The target is the putative ATP-dependent zinc protease domain-containing protein from Roseibacillus persicicus.

Target sequence: MKDYRIARIEKQAEAVWGKDRSPKEMLVIGRREWIGLPQLGVSALHGKIDTGAYRSSLHAEQVEAFMREDEEWVRFITHSQDGREVACQCEVAFRKRVKSSNGEARERYFLRTKFRTPRGLEWPVLVSLADRSEMTFPLLIGRRALSRRFVVDTSQSHLLGSQGDLTGKHWKRKRKENQQGE

Starting binder sequence: GLFEELEKLLEKAKKKGEKYVDIKELKKLGNKMLEEVDEKENASELAELMLYKVEEGEFKEALEAFRLVVEEVR

Predicted complex (target, then binder):
Amino acid sequence: MKDYRIARIEKQAEAVWGKDRSPKEMLVIGRREWIGLPQLGVSALHGKIDTGAYRSSLHAEQVEAFMREDEEWVRFITHSQDGREVACQCEVAFRKRVKSSNGEARERYFLRTKFRTPRGLEWPVLVSLADRSEMTFPLLIGRRALSRRFVVDTSQSHLLGSQGDLTGKHWKRKRKENQQGE
Amino acid sequence: GLFEELEKLLEKAKKKGEKYVDIKELKKLGNKMLEEVDEKENASELAELMLYKVEEGEFKEALEAFRLVVEEVR
Repeated sequence: MKDYRIARIEKQAEAVWGKDRSPKEMLVIGRREWIGLPQLGVSALHGKIDTGAYRSSLHAEQVEAFMREDEEWVRFITHSQDGREVACQCEVAFRKRVKSSNGEARERYFLRTKFRTPRGLEWPVLVSLADRSEMTFPLLIGRRALSRRFVVDTSQSHLLGSQGDLTGKHWKRKRKENQQGE
Repeated sequence: GLFEELEKLLEKAKKKGEKYVDIKELKKLGNKMLEEVDEKENASELAELMLYKVEEGEFKEALEAFRLVVEEVR
């Protein structure tokens, strides 16, 4: 059973990711990495790698659901790493009641979106929205977002690259030094 | 049920193309399946793959992923 399932999943993952970094050569990452969420307009956030969490979690406040063309959407505010507010909208994949550590159950929105690394690797992820305003990391990266792609070296940080690589890739070209003006 | 409706839509999309299938309904049912199998080991991964393939218009691969979800939860 395990060998059969593993072989089938690896084959399907290869078909999905075949044009990206190969799943056969997993990348080494540190315990914390810079991650962009381009479909949400978030260029860079500091992400804590947490293999104890299944799903990733993104800081969100002022969360409000609305209907758009008969589909459920959510709007919310998050903060870029420099503290600026980022207004986001995304289609809701589903809602799920989640118990916190204090036993209180709250409904959370889960979104299908993408993570992006400083060197341009993008992949789809499922991210829940939570109030992380009192947490050190606005983004928690759960093990499902890492599966078959990353190996974690807990002694390291930011092996995927710098915050600036993410912010410069979208608007301000780091290569604008090559004479074109910025 | 949910899985039977999802399979029918995926098979139609594979055979006839996305123009002949209500893609919004396909995604809605896919997200409902994803919620039902959330955190169930490989079933969650396969459901995510299925939805990714639907969004890419790769319905053969989406149907294959869906059938693997069914096997996993059987």

Every structure and binding outcome described here is a computational prediction, not a measurement.

## Round 1: N42Q

Problem: Asn42, in the binder's third helix, only grazes target Ile9 and Arg148. What happens when N42Q lengthens it by one carbon?

Solution: Predicted affinity holds steady, and the starting design remains the incumbent, or best design so far. The binder shifts, and Gln42 merely brushes target Ile6 and Glu10, apparently trading one marginal contact for another.

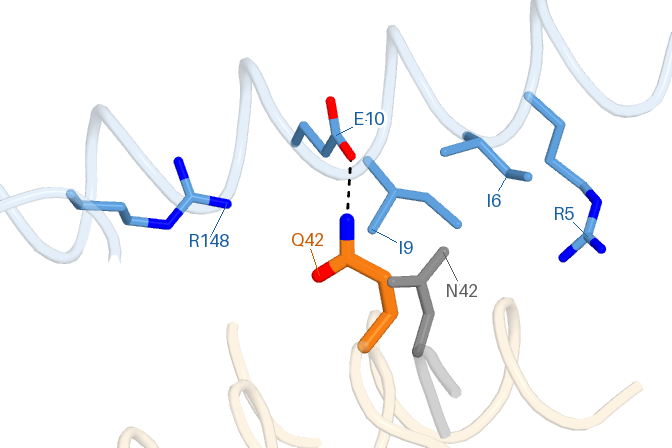
N42Q is shown near target Arg5, Ile6, Ile9, Glu10 and Arg148, with the old side chain gray, the new one orange and target residues blue. Here and below, any dashes link polar atoms that lie close in one sampled model; the discussion ignores those that don't recur across predictions.

## Round 2: E35K

Problem: Glu35, in the binder's second helix, rests against Phe94 on a target strand. How does reversing its charge with E35K affect the design?

Solution: Predicted affinity rises, and E35K is carried forward. Lys35 keeps the Phe94 contact and adds a hydrogen bond to the backbone of target Arg95. That bond may contribute, as may a better local fit for a long, basic side chain.

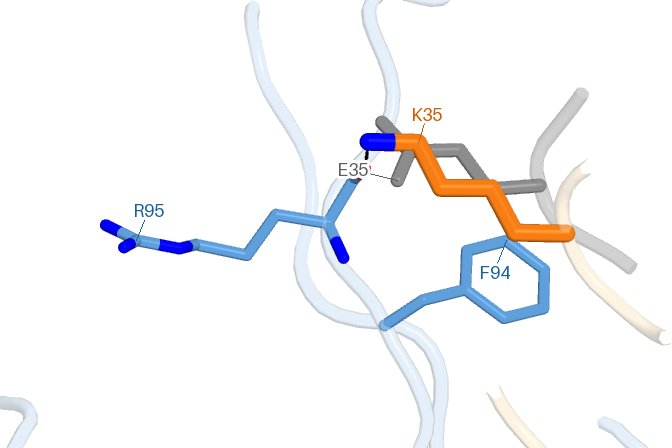
E35K is shown with target Phe94 and Arg95.

## Round 3: E64Y

Problem: Glu64, in the binder's fourth helix, has no lasting contact with the target. What does an aromatic ring, E64Y, do here?

Solution: The mutation is predicted to be harmless but brings no gain, so it is not kept. Tyr64 reaches target Gln12 and Val16, which suggests that added contact alone is not enough.

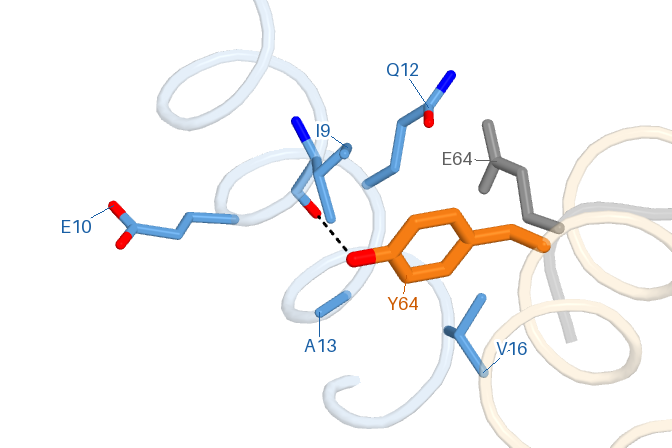
E64Y is shown among target Ile9, Glu10, Gln12, Ala13 and Val16.

## Round 4: E61K

Problem: Binder Glu61, also in the fourth helix, likewise lacks a steady target partner. Does switching its charge with E61K matter?

Solution: The variant roughly ties with the incumbent in silico and is set aside. Lys61 finds no steady partner either, which probably explains the indifference.

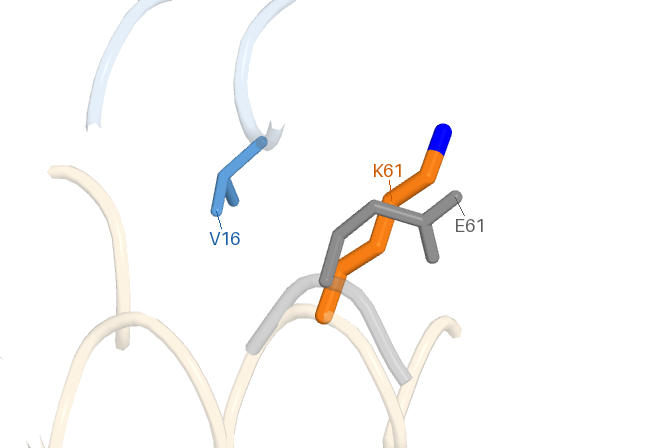
E61K is shown with target Val16.

## Round 5: L34V

Problem: Leu34, in the binder's second helix, nestles against Phe94, Arg112 and Leu126 on the target's strands. What follows when L34V shortens it but keeps it hydrophobic?

Solution: Predicted affinity falls sharply, so Leu34 stays. Val34 reaches only Phe94, and binder Asp38 and Glu39 lose their packing against target Phe94 and Tyr54, respectively. Valine seems too short to span this patch.

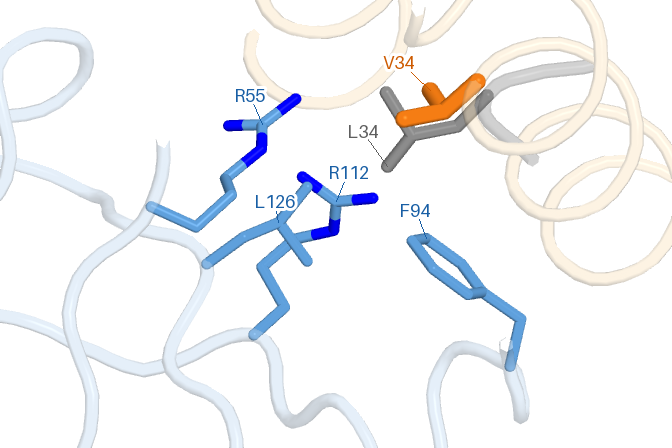
L34V is shown with target Arg55, Phe94, Arg112 and Leu126.

## Round 6: N31V

Problem: Asn31, in the binder's second helix, lies against target Ala93. How does the design respond when N31V replaces its polar amide with a branched hydrocarbon?

Solution: It underperforms in silico, and Asn31 is retained. Val31 touches both Ala93 and Phe94 of the target, but the salt bridge from binder Lys27 to target Glu91 disappears. That loss, or valine's modest preference for helices, may outweigh the extra packing.

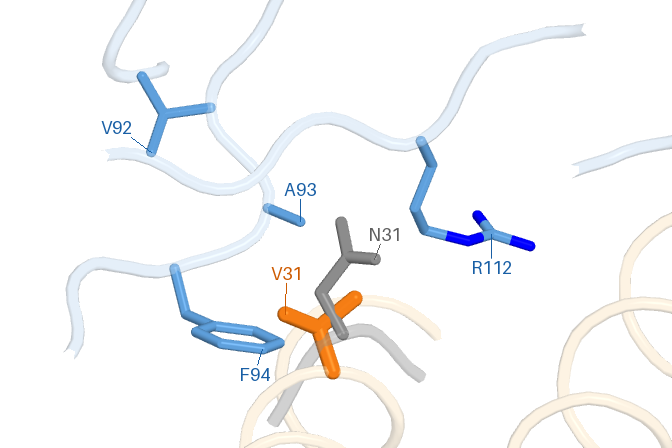
N31V is shown beside target Val92, Ala93, Phe94 and Arg112.

## Round 7: D38F

Problem: Asp38, in a binder loop, forms salt bridges with target Arg55 and Lys96 and touches Phe94. What comes of exchanging its charge for a ring with D38F?

Solution: The variant outperforms the incumbent in silico and replaces it. Phe38 lies against target Arg55, Phe94, Lys96 and Phe110. Arginine and lysine have hydrocarbon stems beneath their charges, and together with the two target rings these likely form a nonpolar cradle worth more than the salt bridges.

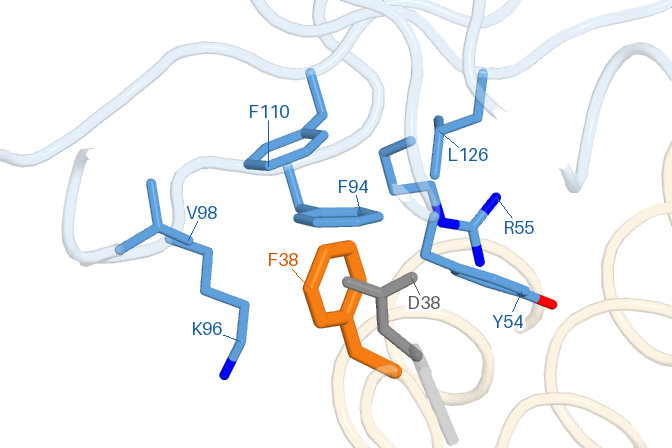
D38F is shown with target residues including Arg55, Phe94, Lys96 and Phe110.

## Round 8: E61K

Problem: In the current incumbent, binder Glu61 touches target Val16. How does E61K fare in this setting?

Solution: Predicted affinity is again about unchanged, and Glu61 stays. Lys61 keeps the Val16 contact, plausibly because either side chain's stem can supply it. A new salt bridge from binder Lys53 to target Asp20 brings no evident benefit.

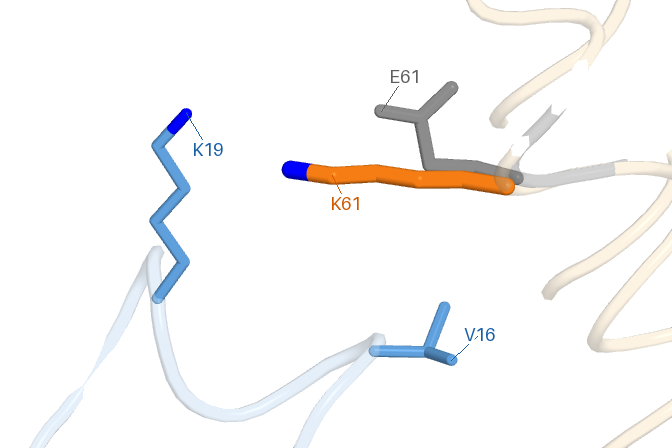
E61K is shown near target Val16 and Lys19.

## Round 9: A65Y

Problem: Ala65, in the binder's fourth helix, makes no consistent target contact. What is the effect of the much bulkier A65Y?

Solution: The mutation is predicted to be helpful and joins E35K and D38F in the incumbent. Tyr65 leans on Lys11 in a target helix and hydrogen bonds to its backbone. The binder also repositions, letting its Asn42 form hydrogen bonds with target Arg8 and Gln12. The benefit may come from both the tyrosine and the new seating.

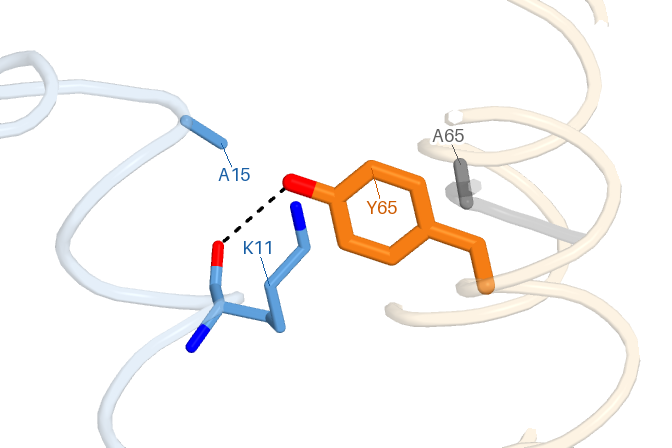
A65Y is shown with target Lys11 and Ala15.

## Round 10: Y52E

Problem: Tyr52, in the binder's third helix, sits against target Pro124, with several target arginines in the vicinity. What happens when Y52E puts an acid there?

Solution: The mutation is predicted to be very harmful and is dropped. Glu52 still touches Pro124 but forms no salt bridge, while binder Asn31 and Asn42 lose hydrogen bonds to target Arg112 and Arg8, respectively. A flat aromatic face probably covers the proline ring much better than glutamate can.

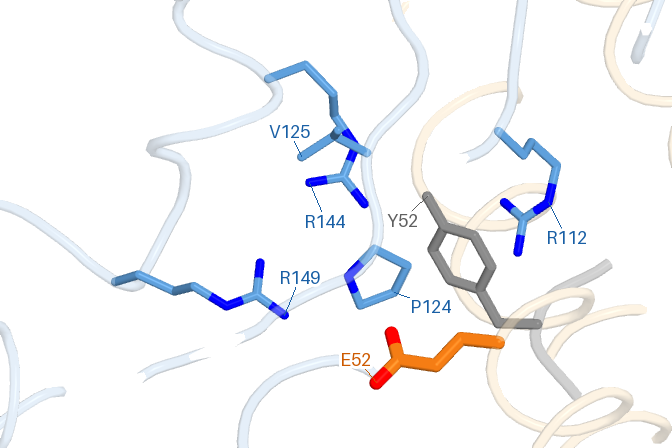
Y52E is shown with target Arg112, Pro124, Val125, Arg144 and Arg149.

## Round 11: E48I

Problem: Glu48, in the binder's third helix, makes salt bridges with target Arg55 and Arg144. How does the nonpolar replacement E48I compare?

Solution: The two perform about equally in silico, so Glu48 remains. In a shifted pose, Ile48 meets target Pro124 and Leu126, and binder Lys27 pairs with target Glu71 and Glu91. These gains may offset the lost interactions.

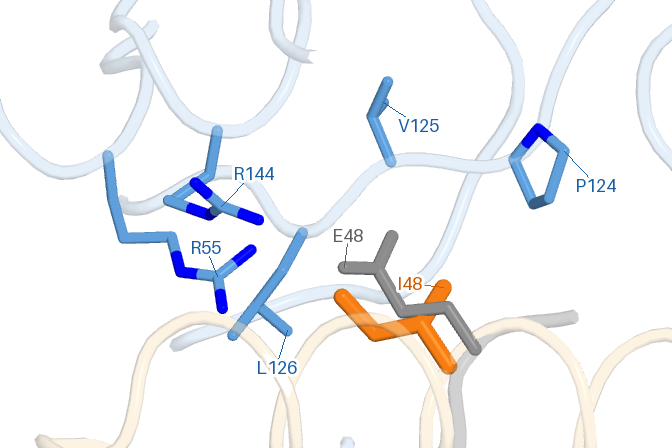
E48I is shown among target Arg55, Pro124, Val125, Leu126 and Arg144.

## Round 12: L34Y

Problem: Binder Leu34 now contacts target Phe94 and Leu126. What does enlarging it with L34Y do?

Solution: Predicted affinity falls, and the incumbent stands. Tyr34 keeps both contacts and hydrogen bonds to target Arg55, but the binder moves, losing links from its Glu39 to target Lys96 and from its Asn42 to target Arg8. With valine apparently too small and tyrosine too bulky, the site seems sized for leucine.

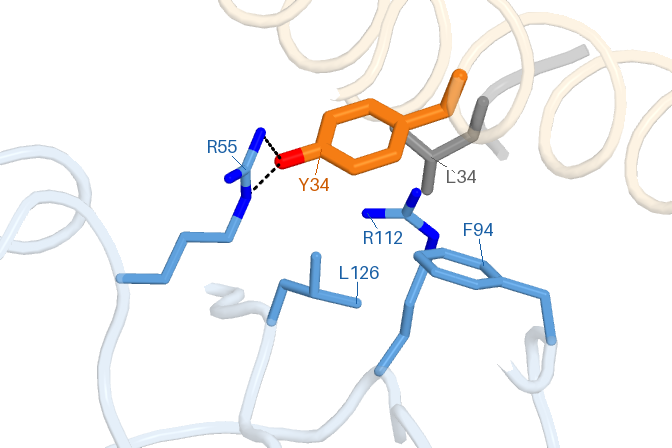
L34Y is shown with target Arg55, Phe94, Arg112 and Leu126.

## Round 13: F38D

Problem: Binder Phe38 sits among target Arg55, Phe94, Lys96 and Phe110. With binder Tyr65 now in place, what happens if F38D restores the original aspartate?

Solution: The reversion underperforms badly in silico, so Phe38 stays. Asp38 recovers the salt bridges to Arg55 and Lys96 but gives up the ring's packing, and binder Asn42 loses its bonds to target Arg8 and Gln12. This supports the inference that filling the site matters more than matching its charge.

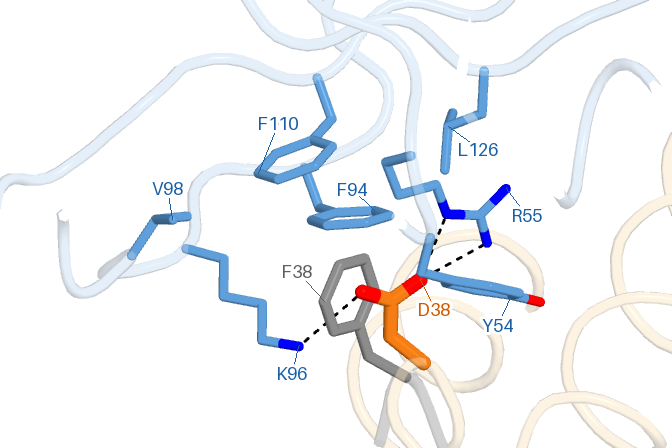
F38D is shown with target residues including Arg55, Phe94, Lys96 and Phe110.

## Round 14: L68E

Problem: Leu68, in the binder's fourth helix, lies along Ala7, Arg8 and Lys11 of a target helix. How does an acid, L68E, fare beside these partly basic neighbors?

Solution: The mutation is predicted to be harmful and is discarded. Glu68 holds no steady contact with the target, and binder Asn42 again lets go of target Arg8 and Gln12. Leucine probably uses the alanine and the stems of the basic residues as a nonpolar surface, whereas glutamate prefers water.

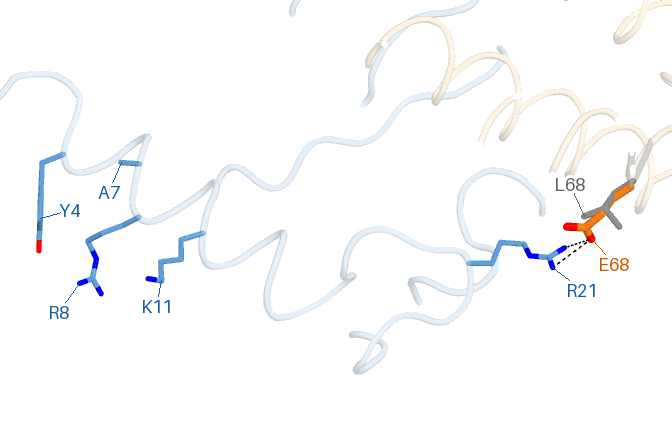
L68E is shown near target Tyr4, Ala7, Arg8, Lys11 and Arg21.

## Round 15: E45D

Problem: Glu45, in the binder's third helix, hydrogen bonds to target Gln12, touches Arg144 and forms a salt bridge with Arg148. What results when E45D keeps the charge on a shorter side chain?

Solution: Predicted affinity falls steeply, and Glu45 is retained. Asp45 pairs with Arg144 and hydrogen bonds to target Tyr54, but loses Gln12 and Arg148. Binder Asn42 and Leu46 also part from target Arg8. Charge without glutamate's reach appears insufficient.

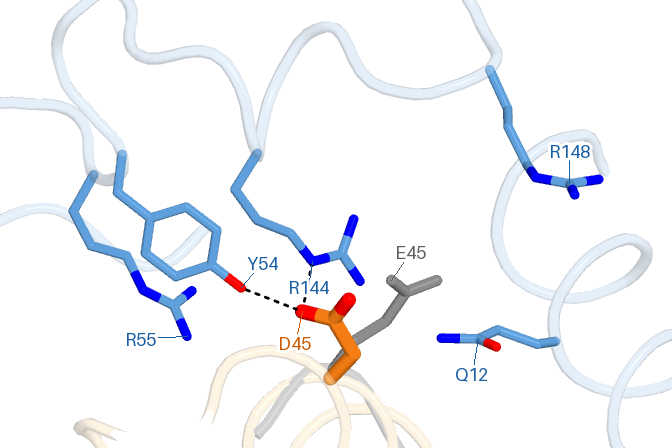
E45D is shown with target Gln12, Tyr54, Arg55, Arg144 and Arg148.

## Round 16: L68I

Problem: Binder Leu68 contacts target Ala7, Arg8 and Lys11. Does L68I, which keeps the size but moves the branch point, make a difference?

Solution: The variant underperforms in silico, leaving Leu68 in place. Ile68 only skims Lys11. Since both glutamate and isoleucine lose the packing, this position likely depends on leucine's shape as well as its nonpolar character.

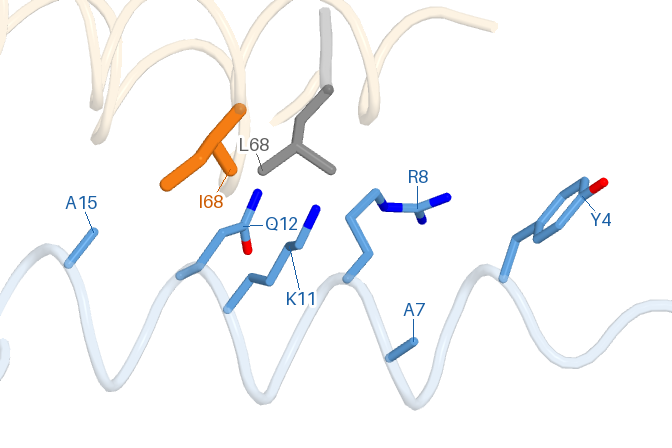
L68I is shown beside target Tyr4, Ala7, Arg8, Lys11, Gln12 and Ala15.

## Round 17: K35R

Problem: Binder Lys35 touches target Phe94 and hydrogen bonds to the backbone of target Arg95. What changes with another basic residue, K35R?

Solution: The swap is predicted to be harmless, with no advantage, and Lys35 stays. Arg35 keeps the Phe94 contact but lacks the hydrogen bond. The earlier gain from E35K may therefore owe more to replacing an acid with a long, basic side chain than to that particular bond.

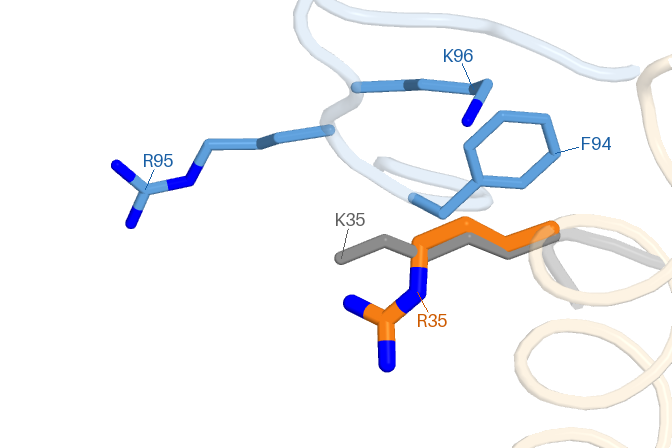
K35R is shown with target Phe94, Arg95 and Lys96.

## Round 18: E45Q

Problem: Binder Glu45 engages target Gln12, Arg144 and Arg148. What happens when E45Q preserves its length but removes its charge?

Solution: Predicted affinity falls, though less than with aspartate, and the mutation is not kept. Gln45 retains only the contact with Arg144, and binder Asn42 loses its bonds to target Arg8 and Gln12. Together, the two variants suggest that both length and charge count here.

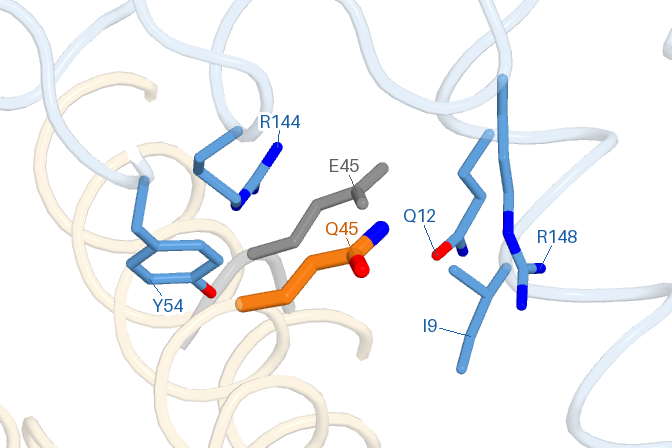
E45Q is shown among target Ile9, Gln12, Tyr54, Arg144 and Arg148.

## What the predictions favor

The best design overall carries E35K, D38F and A65Y. It far outperforms the starting binder in silico, and its interface is predicted with confidence.

Final binder sequence: GLFEELEKLLEKAKKKGEKYVDIKELKKLGNKMLKEVFEKENASELAELMLYKVEEGEFKEALEYFRLVVEEVR

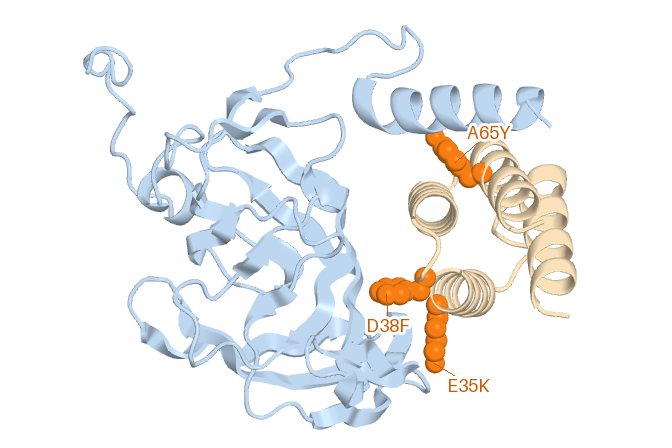
The whole final complex is shown with the target pale blue, the binder pale orange and the side chains from E35K, D38F and A65Y as orange spheres.

Against the target's strands, the predictions favor well-fitted nonpolar and aromatic side chains: binder Leu34 against target Phe94 and Leu126, binder Phe38 among target Arg55, Phe94, Lys96 and Phe110, and binder Tyr52 over target Pro124. Binder position 35 does well with lysine or arginine, and position 31 prefers asparagine to valine.

Along the helix near the target's N-terminus, the models favor binder Tyr65 and Leu68. They also favor binder Glu45, whose length and charge suit target Gln12 and Arg148. Many poorer variants lose the hydrogen bond from binder Asn42 to target Arg8, but so does the harmless E48I, so that bond alone does not explain the outcomes. Binder positions 48, 61 and 64 tolerate the replacements tried, as does position 42 in the starting design.

The predictions argue against shrinking or enlarging binder Leu34, moving the branch of Leu68, and shortening or neutralizing Glu45. They also argue against acids at binder positions 38, 52 and 68: although this target surface is rich in arginine and lysine, those positions are predicted to do better with an aromatic ring at 38 and 52 and a leucine at 68.